A tryptophan in a helix, flanked by an exposed strand and a loop bearing a phenylalanine, marked the binding site on bacterial very short patch repair endonuclease.

Target sequence: MTDTVNQQTRSKIMSQVKNKNTNIEIIVRKALFAKGFRYKINDKKLPGSPDIVLPKYRAVIFVNGCFWHGHHCPKGKPPKSNIKYWKDKIIKNQQRDEININQLLNQGWKVAIVWECTLKGKSAFPMKKILLTLENWLKVGSGKIEISI

Starting minibinder, 86 residues: QLSESEAMREFNRLARKLAETDDPKLTQRYIRQIRRLAKSYPSLSTGFRLYEKDGNYYFDLTLTDEDGGKVTFRYTLPALGSSSSQ

The two are predicted to dock like this:
Amino acid sequence: MTDTVNQQTRSKIMSQVKNKNTNIEIIVRKALFAKGFRYKINDKKLPGSPDIVLPKYRAVIFVNGCFWHGHHCPKGKPPKSNIKYWKDKIIKNQQRDEININQLLNQGWKVAIVWECTLKGKSAFPMKKILLTLENWLKVGSGKIEISI
Amino acid sequence: QLSESEAMREFNRLARKLAETDDPKLTQRYIRQIRRLAKSYPSLSTGFRLYEKDGNYYFDLTLTDEDGGKVTFRYTLPALGSSSSQ
């Protein structure tokens, strides 16, 4: 009985994570498209299948859900039930993220990470200012940047 | 005076230069230029930090909105410090 409840709880959390990640990706993609940027999405030929790929700028953008990728903000806290399972899962995700980002950088891609907490909820920051920085970084920036609260 | 967009572009250009160099003289020159730019445009940035964490160097640029909300743009500086440990 406890195992069945834990599996149902895990399945519900996974579904909510997938829905949230899709929504925050759409927020960033719509904003970039409105500014005239064109991109590929979810390119599986690149390490980590980056959410947004802009070949013109040799750039990729990851739009990270704070829970799934273990951000230090409050949204990154694992559920209290099955805390060991979720911590292990998140640590594996973080390790995979680091490997993928380093591979992209070594291949000459610049990499941006946009965290969910800046895009949605009470902590959301004005998209115009996030876009201002992303636009300028795309044009003249390099390396890795992270955009978070 | 630069516009807000032009100032942000210059911040990103300087952050790129800082990230690409391990020369201490160039590093100090770029840090000075970033400080001058931030001082000239306080409405663009309420703060910046250059720091080390877990062997990595970072440059943080923090923006504040009208309601006091904050966002930080963190640039990783792989050429600075830890990559010059030979």

The binder's third strand paired with the target's strand, with T72, R74 and T76 making backbone hydrogen bonds to target S148, E146 and K144. Its first helix lay along the target from K129 to S142, and its second strand met target F125. Every structure and outcome here was a computed prediction, presumably reasonable but never measured.

The first candidate carried R74M, in the third strand, where the arginine's backbone paired with target E146. With this mutation, the complex was predicted to form far less readily. No reliable binding arrangement emerged. Methionine could have made the same backbone bond, so that contact did not explain the loss, although a positive charge near E146 may have mattered.

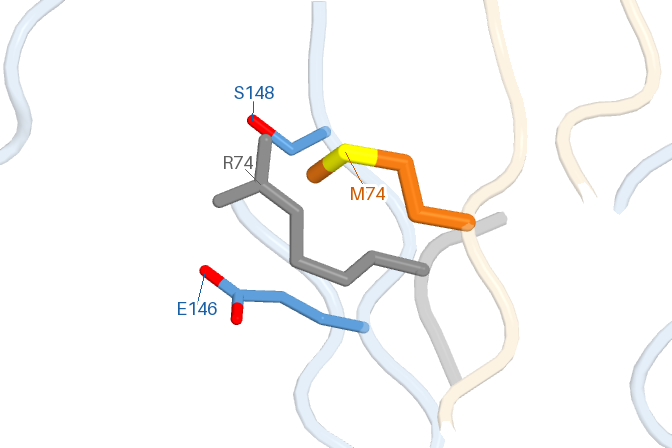
R74M is shown with the old side chain in gray, the new one in orange, and target E146 and S148 in blue. In every panel, a dashed line is a polar contact in that particular model; the text follows the consensus of the predictions, so the two can differ.

S84R changed a serine in the binder's third helix that had no lasting contact with the target. In this variant, predicted recognition of the target was better, and it became the current lead. The arginine found no steady partner either, and binder S5 lost its backbone hydrogen bond to target N136, leaving the gain unexplained.

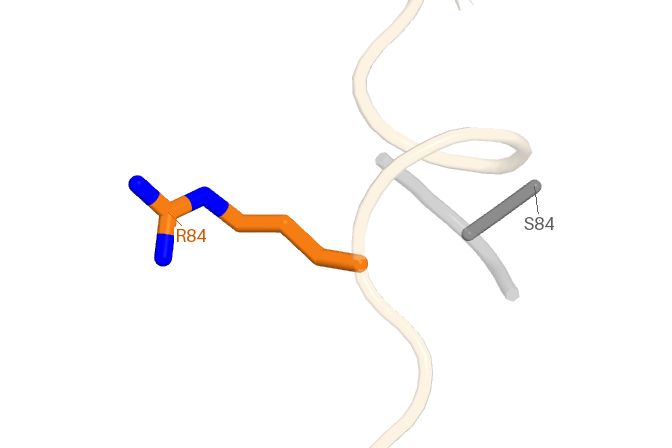
S84R is shown with the old binder laid onto the new pose and no target residue close enough to draw.

T72V and Y75F came together in the third strand, where T72 paired with target S148 and Y75 rested against target W137 and I145. Here the mutations sharply lowered predicted binding. The binder had no dependable placement. Each change removed a hydroxyl group, but this candidate could not separate their effects.

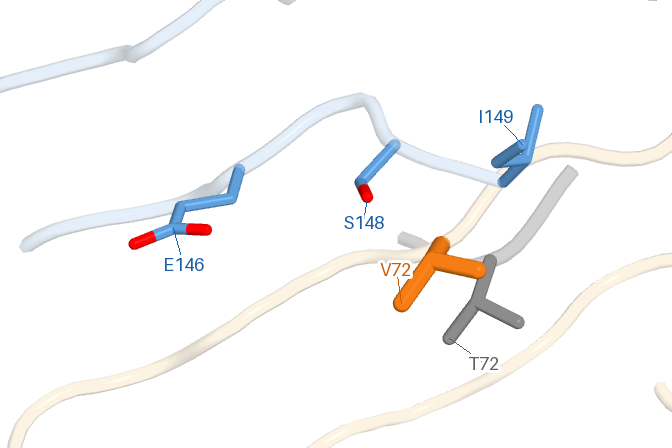
T72V appears with target E146, S148 and I149.

S5N and R9H altered the first helix. S5 had only grazed target L132 and N136, while R9 lay against target V140, close to the like charge of K139. Once both were made, the modelled interaction was strengthened, and they joined the current lead. N5 packed against L132 and hydrogen-bonded to N136, and H9 kept the V140 contact. The new hydrogen bond, reduced charge repulsion or both may have helped.

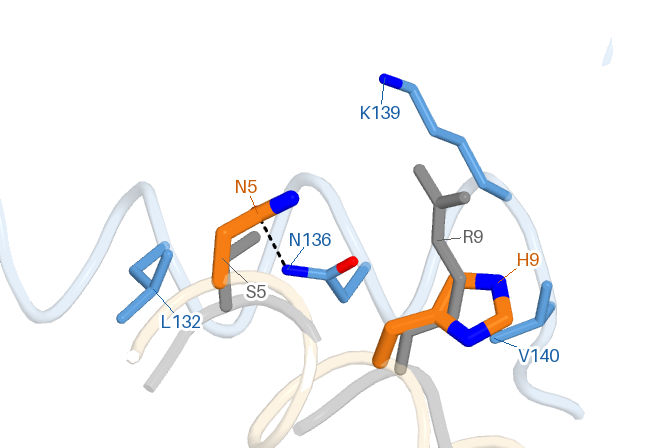
S5N and R9H are drawn with target L132, N136, K139 and V140.

F73R replaced a third-strand phenylalanine nestled among target I130, T133, I145 and I147. With arginine there, the complex was expected to form much less readily. No convincing bound structure remained, probably because a charged group was costly to bury among mostly nonpolar side chains.

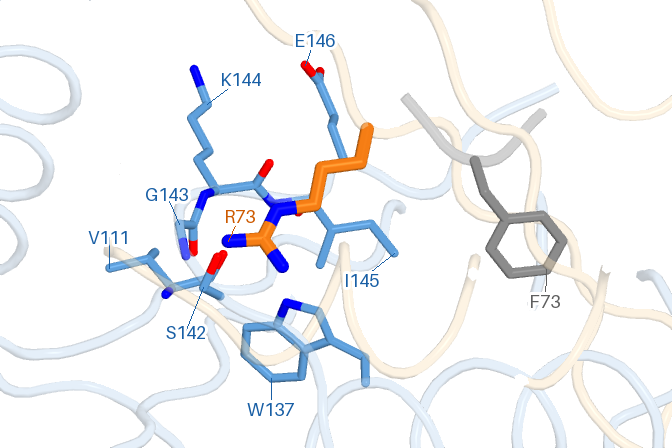
F73R is laid onto the earlier design's pose, with target residues including W137, K144, I145 and E146.

The next candidate combined R13M, at a first-helix arginine that brushed target V140, with F73T, at the ring in that same isoleucine-rich patch. Its computed recognition of the target was far poorer. Its position on the target became uncertain. Threonine was plausibly too small and polar to replace the ring, though a contribution from R13M could not be excluded.

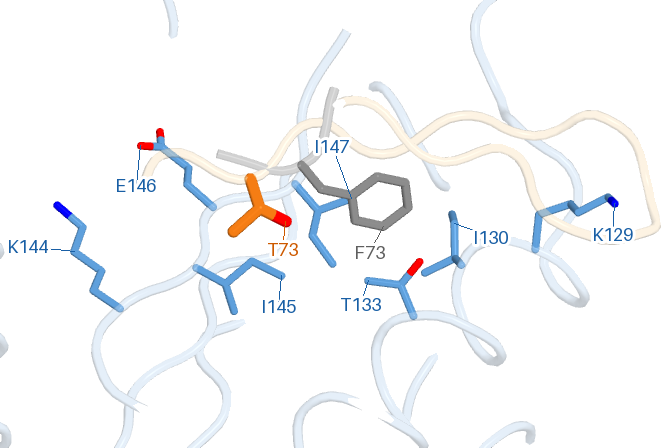
F73T is overlaid on the earlier design's pose, with target residues including I130, T133, I145 and I147.

M8E changed a first-helix methionine that lay across target L132, T133 and N136. Here the mutation greatly lowered predicted binding. The binder could not be placed with confidence. A carboxylate pressed against this helix face would likely have shed water without gaining a compensating partner.

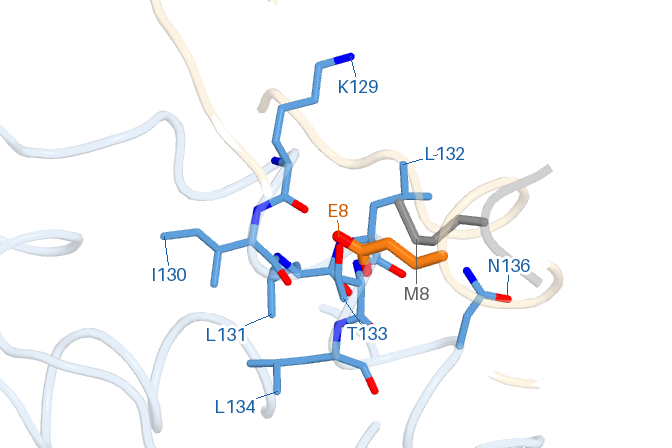
M8E is laid onto the earlier design's pose, with target residues including L132, T133 and N136.

L63E and K70R were made together. L63, in the second strand, leaned on target F125, and K70, in the third, lightly touched target F125 and I149. With both in place, the modelled interaction was severely undermined. The new side chains kept those neighbours, but the binder shifted: its E20 reached target V140, its E4 lost the salt bridge to target K129, and both E4 and N5 left target L132. An acid against an aromatic ring seemed the likelier cause, but neither mutation was tested alone.

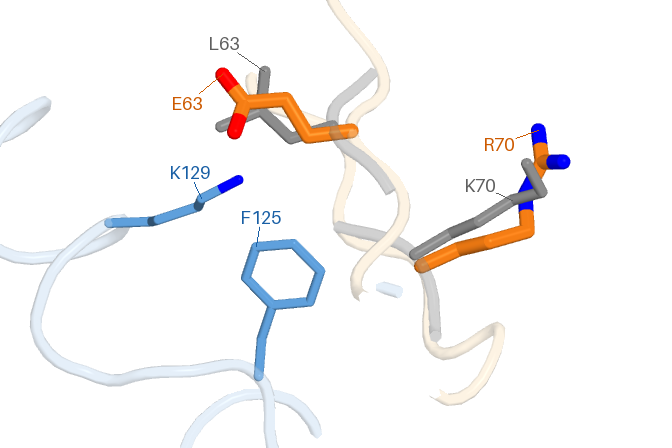
L63E and K70R appear with target F125 and K129.

Y75W enlarged a third-strand ring that touched target I145 in the current lead. The complex was predicted to form about as readily, and the mutation was not kept. W75 reached target T133 as well as I145, while binder E4 lost its contact with target L132 and binder F73 lost I145. The gains and losses may have cancelled.

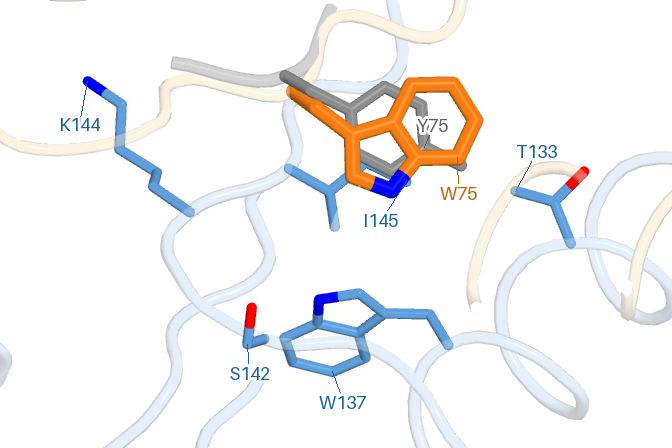
Y75W is drawn with target T133, W137, S142, K144 and I145.

D65N removed the charge from a second-strand aspartate lying against target F125 and P126. In this variant, predicted recognition was intact but no better, so the current lead stood. Asparagine made the same contacts, suggesting that the charge mattered little there.

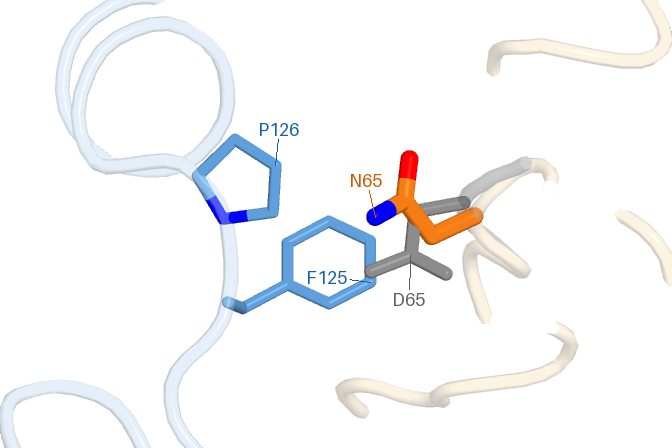
D65N is shown with target F125 and P126.

T72V was then made alone, at the threonine whose backbone paired with target S148. Here the mutation raised predicted binding and was carried forward. The backbone bond persisted and no contact was added, so valine's strong preference for strands offered one possible reason. The earlier loss with T72V and Y75F now pointed toward Y75F or the combination, although the lead had changed in between.

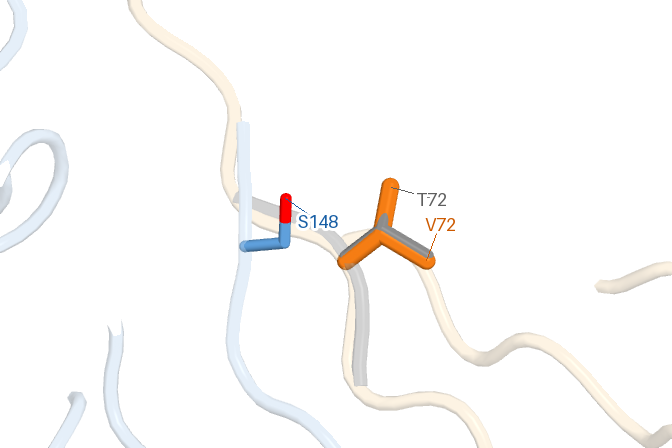
T72V appears with target S148.

F73H put a smaller, more polar ring in place of the phenylalanine, which in the current lead touched target T133 and I147. Once it was made, the computed interaction was badly undermined. No well-defined complex emerged. Together with the arginine and threonine candidates, this suggested that the position needed hydrophobic bulk, and that a ring alone was insufficient.

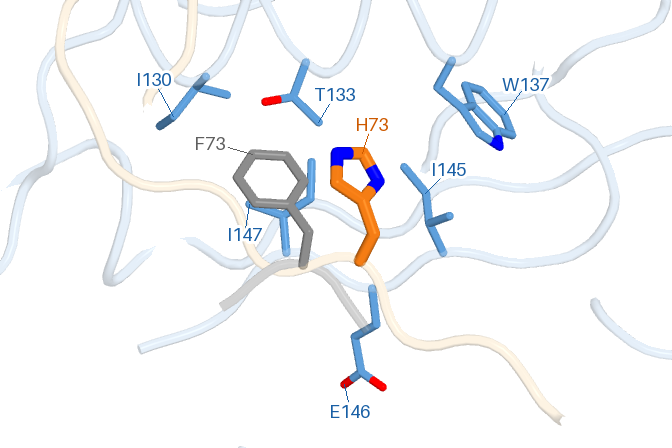
F73H is overlaid on the earlier design's pose, with target residues including I130, T133, I145 and I147.

L63Y replaced the second-strand leucine beside target F125. With tyrosine there, the complex was predicted to form more readily, and this candidate became the current lead. Y63 touched both F125 and target K129. Binder N12 traded target N136 for V140 and G141, binder Y75 gained target W137, and binder M8 lost target L132 and T133. A broad, uncharged ring probably suited the phenylalanine and the lysine's hydrocarbon stem, though the other rearrangements may have contributed.

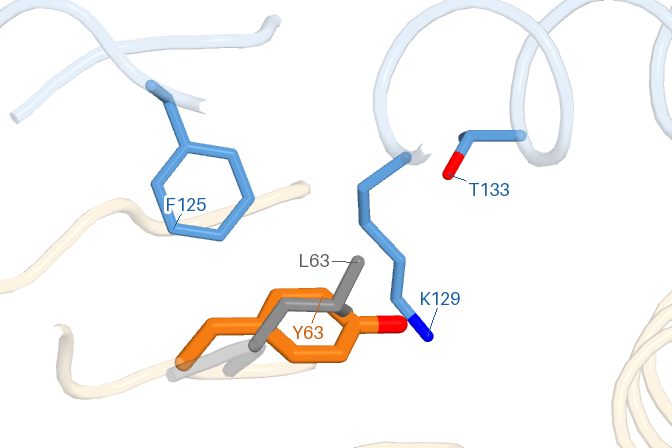
L63Y is drawn with target F125, K129 and T133.

R16Y changed a first-helix arginine that hydrogen-bonded to the backbone of target V140 and lay against S142. In this variant, modelled recognition was much poorer. Y16 touched target G141 instead, while binder N12 lost V140 and G141 and binder Y75 lost target W137. Arginine's long, flexible reach to the backbone had presumably helped to hold this part of the helix in place.

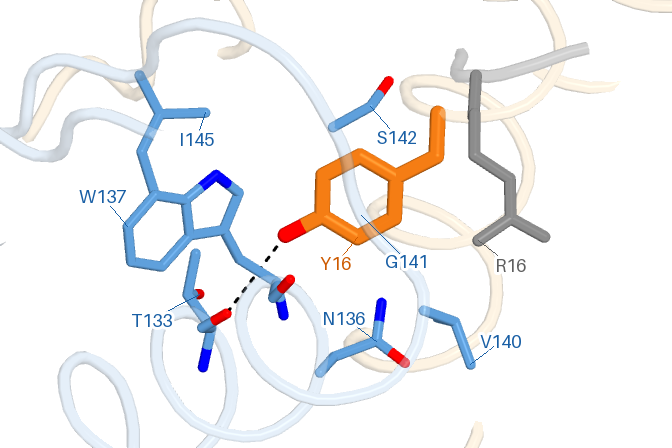
R16Y is shown with the old binder laid onto the new pose, among target residues including W137, V140, G141 and S142.

R74Y placed an aromatic ring at the strand position paired with target E146. Here the mutation lowered predicted binding steeply. As with methionine, no trustworthy bound arrangement remained. Both replacements removed a positive charge near an acidic residue, which suggested an electrostatic role, although no salt bridge had been seen there.

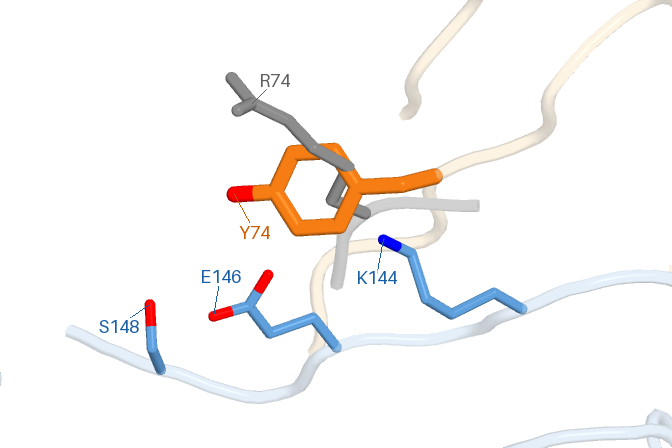
R74Y is laid onto the earlier design's pose, with target K144, E146 and S148.

Y75W was tried again, now in a lead whose tyrosine touched target W137 and I145. Once it was made, the predicted interaction was preserved at about the level of the current lead, which kept its tyrosine. W75 contacted target T133 and I145. Binder M8 regained target L132 and T133, binder N12 regained target N136, and binder N5 lost L132. The larger ring again seemed to redistribute contacts without a net benefit.

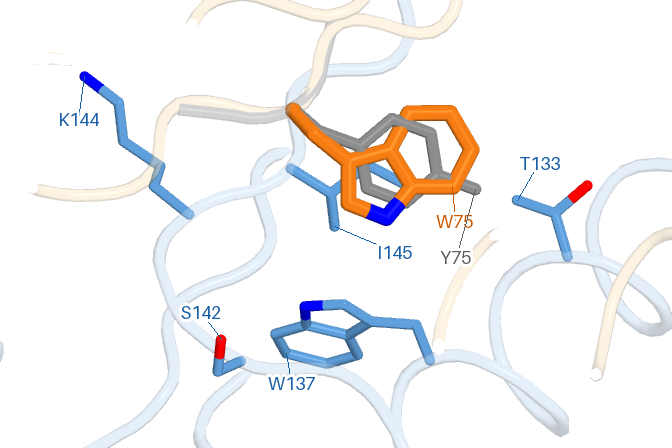
Y75W appears with target T133, W137, S142, K144 and I145.

The best design overall carried S5N, R9H, L63Y, T72V and S84R. It was predicted to bind far better than the starting design, with a confidently modelled interface.

Final sequence: QLSENEAMHEFNRLARKLAETDDPKLTQRYIRQIRRLAKSYPSLSTGFRLYEKDGNYYFDLTYTDEDGGKVVFRYTLPALGSSRSQ

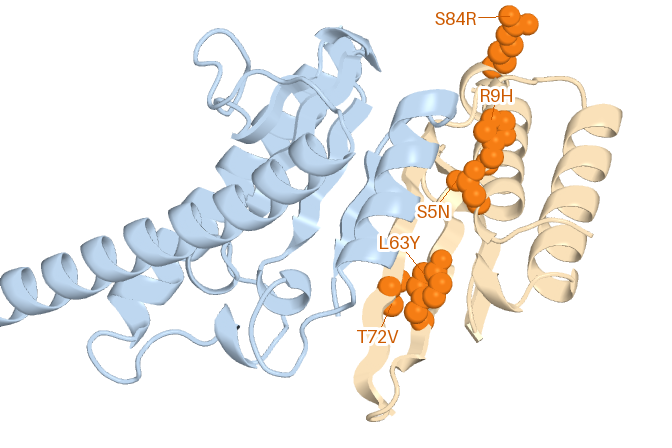
The whole final complex is shown with the target in pale blue, the binder in pale orange, and the side chains that differ from the start as orange spheres.

The predictions favored a binder that extended the target's sheet along K144, E146 and S148 through its own positions 72, 74 and 76. On that strand they preferred valine at 72, phenylalanine at 73 against the target's isoleucines, arginine at 74, and tyrosine or tryptophan at 75. Beside target F125, they favored tyrosine over leucine at binder position 63 and accepted aspartate or asparagine at 65. In the first helix they favored methionine at 8, arginine at 16 reaching the target's backbone, and asparagine at 5 together with histidine at 9, while E4 kept its salt bridge to target K129. Arginine at 84 was favored for no visible reason. The changes to avoid were polar or charged side chains at 73, an acid at 8 and probably at 63, loss of the arginine at 16 or 74, and possibly phenylalanine at 75.